A tyrosine on a loop of the regulatory protein RecX sat at the heart of this site, with side chains from two helices of a 65-residue minibinder gathered around it. Nothing was measured at the bench: the structures were computed, and each effect was called from those predictions.

The RecX target sequence: MENDEKKPVSPRKKRKITPERLKNVALYYLERFDSSADNLRRVLNRRVFDHARENPDFDRRQAEAWIEDIIAGFERVGYLDDARYAEAKISAYLAAGKPERWIRQKMKQKGVQDEVTEEILSATEIDEEKAAENFARKKKIGPFRKSGEERNACRQKDLAALVRAGFGYEIAKNVIGGEFFDESI

The starting binder sequence: MRLTPRERRFLRLGLRFHRLLMKRQQNRASGSPSARDDRAFAESEAQLRREFPPAFERLLEEINA

Backbone model:
């Protein structure tokens, strides 16, 4: 009843945030995970945010400046390299058959600048129509439905599924085949 | 932009060295030196000096800047 909210904090550990502590967190993270600069920034900011909730007098703006200094230093020594990170991720996504639009959105979510993503995609030979065909075959939609009646009835739905997955509209039309209503597409 | 196996090894060893350096400095600042941590630091330094002499000197310059 009394002081349920006052769980004992470990008395041995004073959780002070310093530039050195943040740098240690960053080094431990990179030993385990490849990362973009922005993703690492988010990891470190999460630690600052959690600390600030428990310590109202904590200077968050100063901590954010420490994080930027850490990021810049790690870029100088080569611990962080967004082009290297993006090349590895995009290569894996292409091998998995992901469409370019999906890849662009995913790389943005991971903190990679659009210019970096576009440079890598433009340098890669991609057969997106084949990837869309493989998607349709796996999902058993479009020409891979069992009957012509079902294919005709589901044509618009199947087109939408390919577009929703990130395949280009003209490619999706070619894979599904048949007539489509221009207004809905 | 892909790292060669040798470059990846340097990156991995460099990250570990940097972490051990920070740990050694933290131990000394708190008055709690650790023979185990000091040994790990020394071993990591010796390994990088042996395997990557010019690259390790550049790493030290950047860390100390």
């Amino acid at each position: 009843m009394e002081n349920d909210e006052k769980k004992p904090v470990s008395p041995r550990k004073k959780r002070k945030i310093t530039p050195e502590r943040l740098k240690n967190v960053a080094l431990y993270y990179l030993e385990r995970f490849d990362s973009s600069a922005d993703n690492l920034r988010r990891v470190l900011n999460r630690r600052v945010f959690d600390h600030a909730r428990e310590n109202p007098d904590f200077d968050r703006r100063q901590a954010e400046a420490w994080i930027e200094d850490i990021i810049a230093g790690f870029e100088r020594v080569g611990y962080l390299d967004d082009a290297r990170y993006a090349e590895a991720k995009i290569s894996a996504y292409l091998a998995a058959g992901k469409p370019e639009r999906w890849i662009r959105q995913k790389m943005k979510q991971k903190g990679v600048q659009d210019e970096v993503t576009e440079e890598i995609l433009s340098a890669t030979e991609i057969d997106e129509e084949k990837a869309a065909e493989n998607f349709a075959r796996k999902k058993k939609i479009g020409p891979f439905r069992k009957s012509g009646e079902e294919r005709n009835a589901c044509r618009q739905k199947d087109l939408a599924a390919l577009v929703r997955a990130g395949f280009g509209y003209e490619i999706a039309k070619n894979v599904i085949g048949g007539e489509f209503f221009d207004e809905s597409i | 932009m892909r790292l060669t196996p040798r470059e990846r090894r340097f990156l991995r060893l460099g990250l570990r060295f940097h972490r051990l350096l920070m740990k050694r400095q933290q131990n000394r600042a708190s008055g709690s030196p650790s023979a185990r941590d000091d040994r790990a630091f020394a071993e990591s330094e010796a390994q990088l000096r042996r395997e990557f002499p010019p690259a390790f000197e550049r790493l030290l310059e950047e860390i100390n800047a």

That tyrosine was Y79. The binder's L11, L15, H18 and L59 lay against it, while H18 and the backbone of G14 hydrogen-bonded to it. Along the binder's first helix, L15, H18, R19 and M22 covered a helical stretch of the target from E20 to E31. From the third helix, L59 and E62 met target V77, and E62 formed a salt bridge with target R76. In the binder's N-terminal loop, M1 rested on target A83 and L3 on target R84.

Under R2K, in the binder's N-terminal loop, predicted binding to the target was worse. Arginine had only grazed target E87, and lysine did the same. The mutation kept the positive charge while trading a guanidinium group for a smaller amine, but the contacts did not explain why that mattered. The starting design remained the running best.

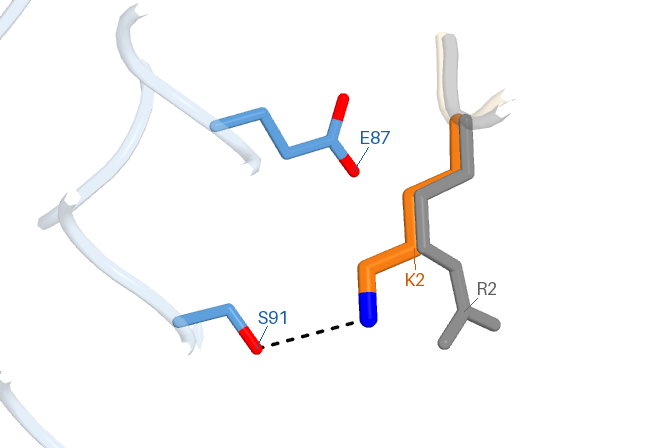
R2K near target E87 and S91, with the old side chain in gray, the new one in orange and the target's residues in blue. Only one of the repeated predictions is pictured each time, with dashes for its possible hydrogen bonds; the description keeps to bonds found in a majority of the models.

The M22Y mutant's modelled grip on the target was looser than before. Methionine, on the binder's first helix, had lain across target E20, K23 and N24, whereas the tyrosine could not be placed reliably. A rigid ring may have suited this polar surface less well than a flexible chain, though there were no trustworthy new contacts to check that against. M22 stayed.

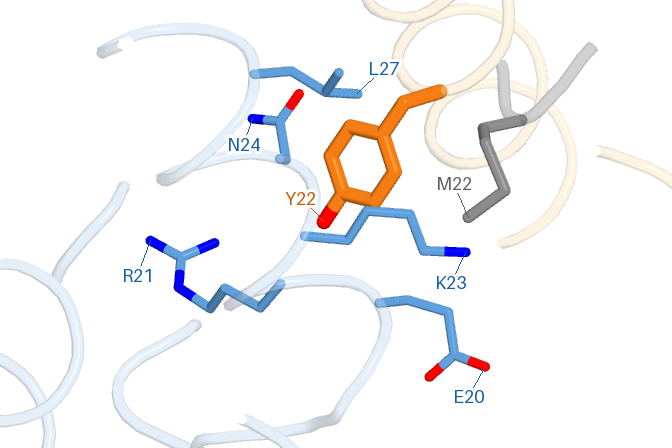
M22Y shown with target E20, R21, K23, N24 and L27.

In terms of predicted binding, R16W was a large step backward from the running best. This first-helix arginine had made only glancing contact with target E31, and no dependable arrangement emerged for the tryptophan mutant. So light a contact did not account for so large a loss. Possibly the positive charge was useful near the glutamate even at a distance, or the bulky indole was hard to accommodate. The mutation was dropped.

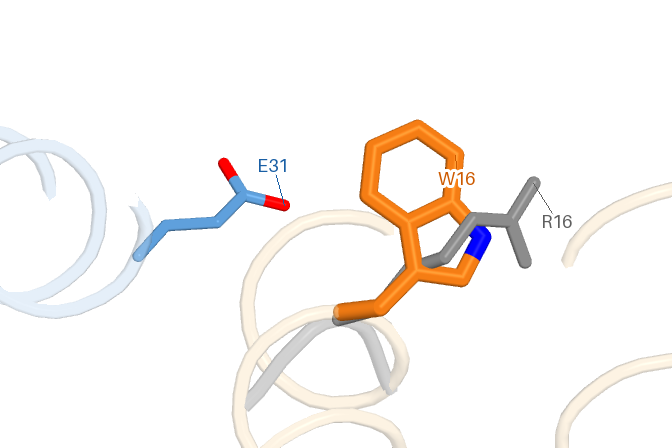
R16W beside target E31.

If I had to sum up the prediction for L59P in a word, it'd be worse, and by a wide margin. Leucine had reached from the binder's third helix to cover target V77 and Y79, and the mutant's placement was uncertain. Proline has a shorter reach and lacks the amide hydrogen that a helix uses for hydrogen bonding, so it may have both removed a hydrophobic contact and distorted the helix. The running best was unchanged.

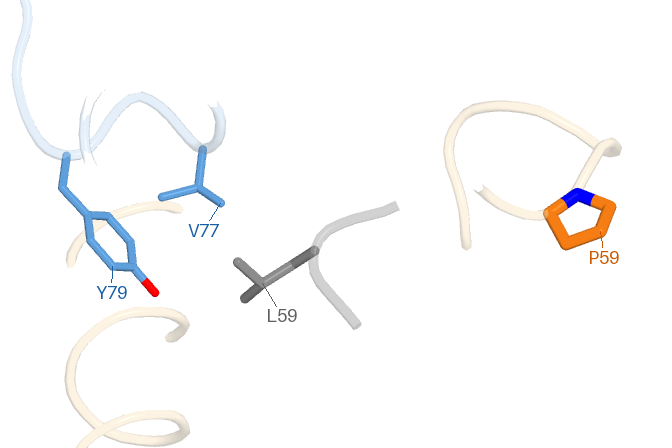
L59P laid onto the earlier design's pose, with target V77 and Y79.

Under L59F, computed binding was worse than for the running best, though the loss was smaller than with proline. Again the model gave no reliable picture of what replaced the leucine's contacts with target V77 and Y79. Phenylalanine is hydrophobic and compatible with a helix, which suggested that the size and shape of leucine mattered as well. L59 was retained.

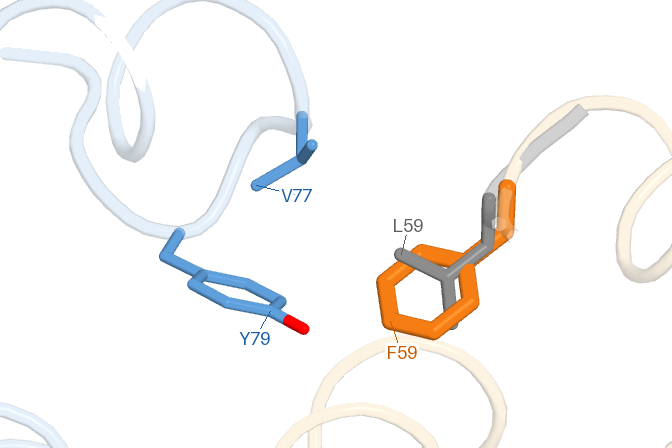
L59F superimposed on the earlier design's pose, next to target V77 and Y79.

The R19V mutant's predicted grip on the target was tighter than before. On the binder's first helix, arginine had leaned on target L27, Y28 and E31 and formed a salt bridge with E31. Valine kept the same neighbours with a compact, nonpolar side chain, and the binder's R16 took over the salt bridge. I read this as a better division of labour, with valine against the leucine and tyrosine while a charge one helical turn away served the glutamate. R19V became the running best.

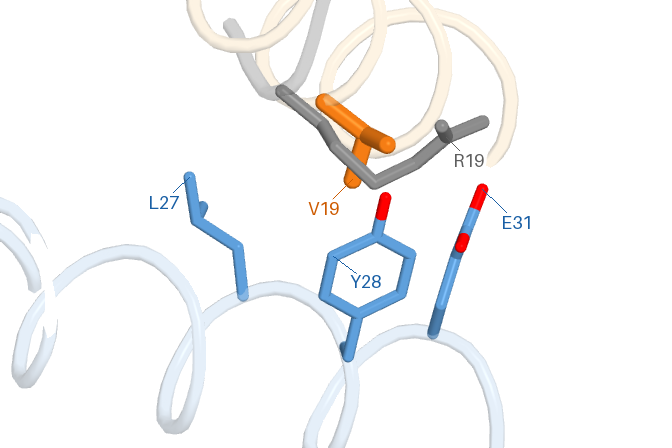
R19V among target L27, Y28 and E31.

In terms of modelled binding, M1R was a large improvement over the running best. In the R19V background, the binder's N-terminal methionine had only brushed target D81, A83, R84 and E87. With arginine there, the residue made a backbone hydrogen bond to target E87, which may have anchored the loop. The added positive charge might also have suited the nearby acidic residues, although no salt bridge appeared. M1R was carried forward together with R19V.

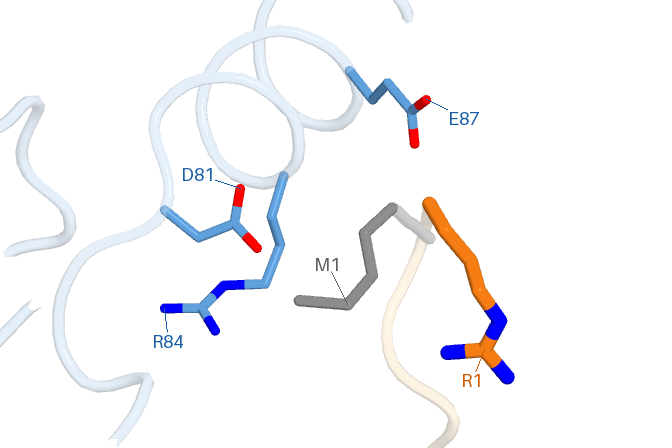
M1R with target D81, R84 and E87.

Summed up in a word, the computed effect of E62D was neutral. In the running best, this third-helix glutamate rested against target V77 and no longer showed the starting design's salt bridge to target R76. Aspartate kept both the negative charge and the V77 contact, so one methylene group seemed to matter little. With nothing gained, E62 stayed.

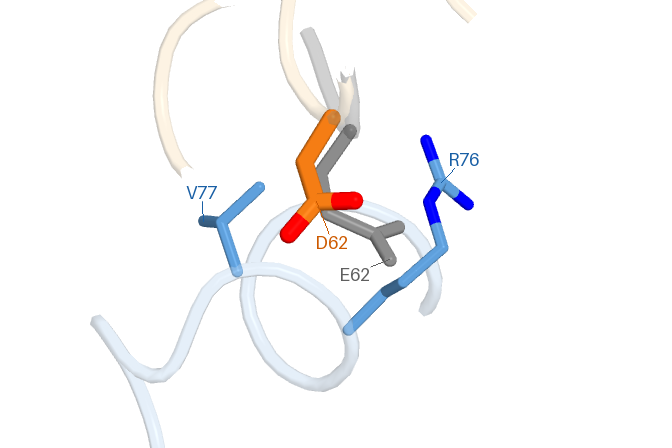
E62D alongside target R76 and V77.

Under R16E, binding to the target was predicted to be far worse. The binder's R16 had been paired with target E31 since R19V, and glutamate lost that salt bridge, leaving only a faint contact between two acids. Like-charge repulsion was a plausible contributor. Taken with R16W, which did badly before the bridge had formed, the result suggested that arginine was valuable near E31 in either background. It was kept.

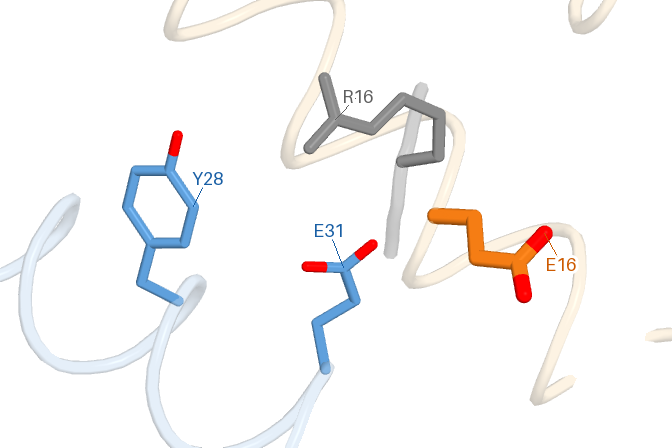
R16E shown with target Y28 and E31.

The E62W mutant's expected grip on the target was looser than that of the running best. Where glutamate had touched target V77, tryptophan spread over G73, F74, V77 and Y79, and the binder shifted on the target. Binder L11 moved from target Y79 to G78, binder M22 gained target Y28 but lost E20, and binder R1 gave up its backbone hydrogen bond to target E87. The wider local contact apparently did not repay the disturbance elsewhere, and the mutation was set aside.

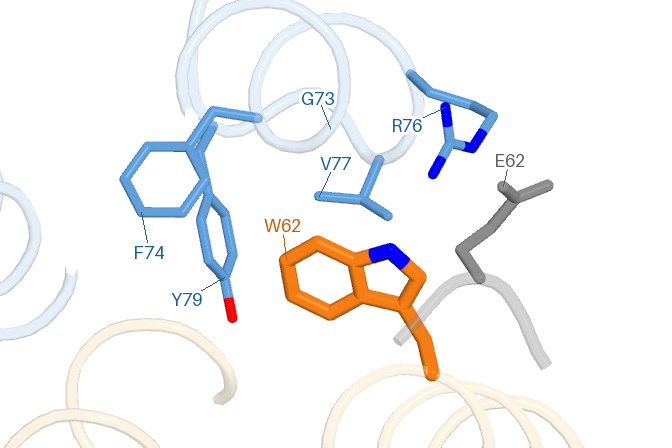
E62W with target G73, F74, R76, V77 and Y79.

In terms of computed binding, L15H was a long step backward from the running best. This first-helix leucine had nestled against target L30 and Y79. Histidine still met both and also reached target L27, but the binder's L59 lost its contact with Y79. A polar ring was probably a poor substitute in this hydrophobic cluster, and it seemed to unsettle the neighbouring packing too. L15 remained.

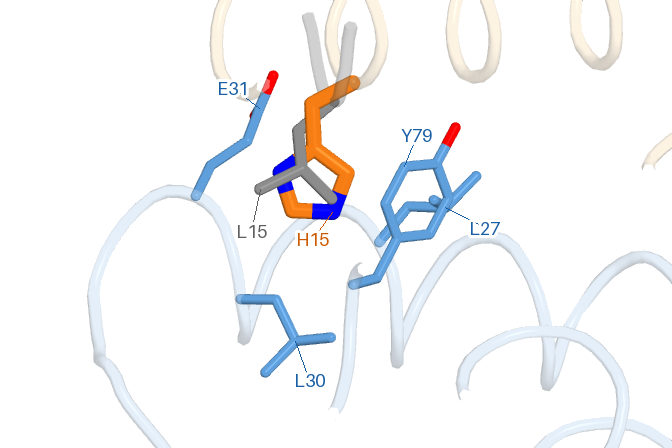
L15H among target L27, L30, E31 and Y79.

If I had to give the prediction for M22E one word, it'd be neutral. Methionine's contacts with target E20, K23 and N24 narrowed to K23 alone, which the glutamate both lay against and engaged in a salt bridge. The new charge pair may have roughly offset the lost contacts. The running best kept its methionine.

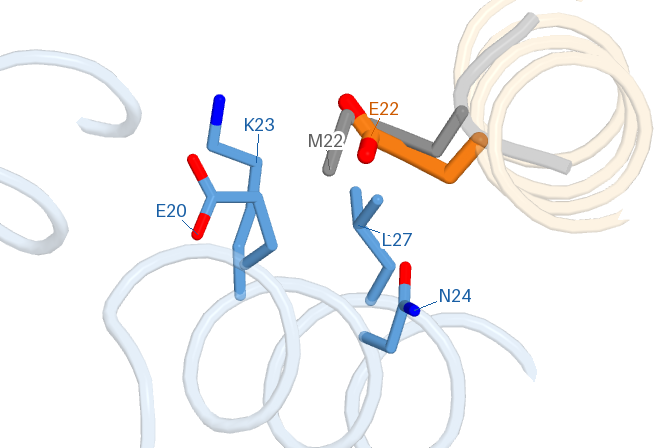
M22E near target E20, K23, N24 and L27.

Under L3W, modelled binding to the target was worse. Leucine in the binder's N-terminal loop had sat against target R84, and tryptophan sat there too. An indole can stack favorably on arginine, but the larger side chain found no additional partner, and the contacts left the loss unexplained. The mutation was not carried forward.

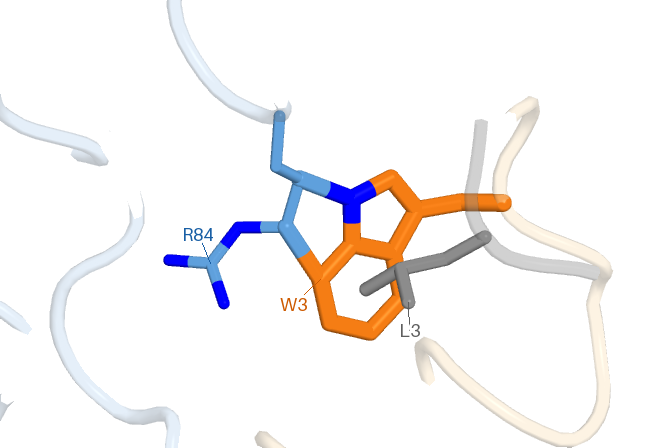
L3W next to target R84.

The M22H mutant's predicted hold on the target was looser than that of the running best. Histidine preserved the methionine's contacts with target E20 and K23 but exchanged N24 for L27. Both rings tried at this binder position had now done worse, while glutamate had been tolerated, so I inferred a preference for a slender, flexible side chain. M22 was again retained.

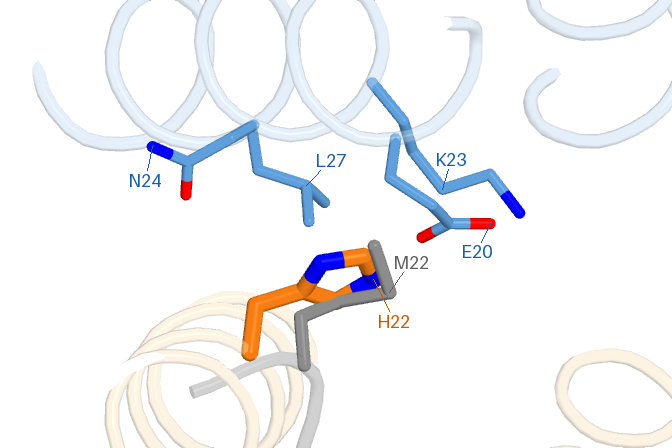
M22H shown with target E20, K23, N24 and L27.

In terms of predicted binding, P54A was neither a gain nor a loss relative to the running best. Neither proline nor alanine made a persistent contact with the target from this position in the binder's third helix. Alanine generally favors helices, but any such benefit did not register at the interface, and P54 stayed.

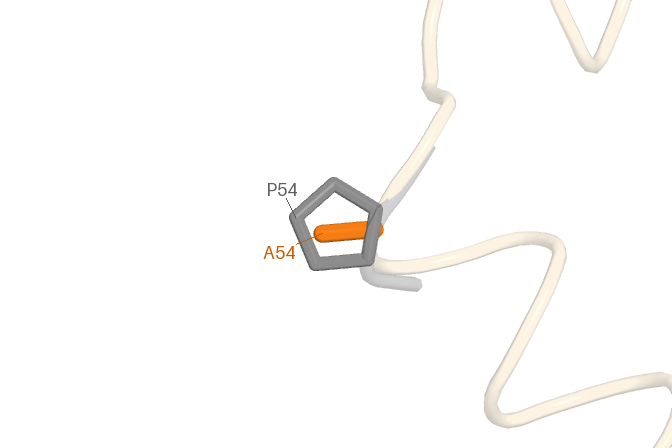
P54A on the binder, with no target residue close enough to be drawn.

The best design overall carried M1R and R19V. It ranked far above the starting design, and its interface was predicted with confidence.

Its sequence: RRLTPRERRFLRLGLRFHVLLMKRQQNRASGSPSARDDRAFAESEAQLRREFPPAFERLLEEINA

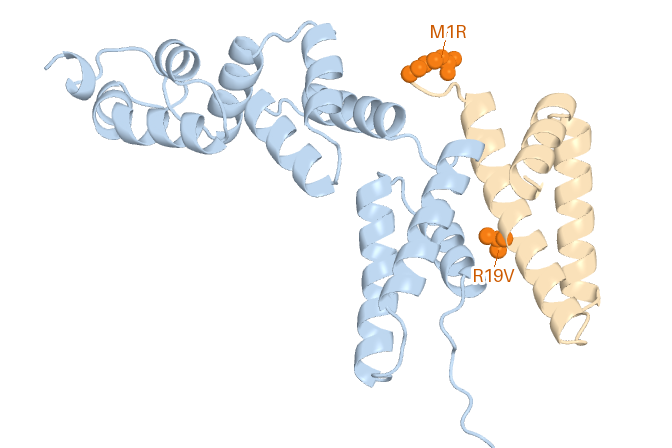
The whole final complex, with the target in pale blue, the binder in pale orange and the side chains that differ from the start, R1 and V19, as orange spheres.

Taken together, the predictions favored a binder that surrounded target Y79 with leucines at positions 11, 15 and 59 and offered it a hydrogen bond from H18. Histidine at 15 and proline at 59 were very costly, and even phenylalanine at 59 lost ground. Binder L11 and H18 were never mutated, so their importance rested on modelled contacts alone.

Along the target helix, the favored arrangement was a small hydrophobic residue at binder position 19 against target L27 and Y28, with arginine at 16 paired to target E31. Tryptophan or glutamate at 16 did far worse. Binder position 22 accepted a flexible methionine or glutamate beside target K23, and position 62 accepted either acid beside target V77. In the binder's N-terminal loop, the predictions preferred arginines at 1 and 2, both of which made backbone hydrogen bonds to target E87 in the final model, and leucine at 3 against target R84. The most consistent thing to avoid was a new aromatic ring, which lowered predicted binding wherever one was tried, at binder positions 3, 15, 16, 22, 59 and 62.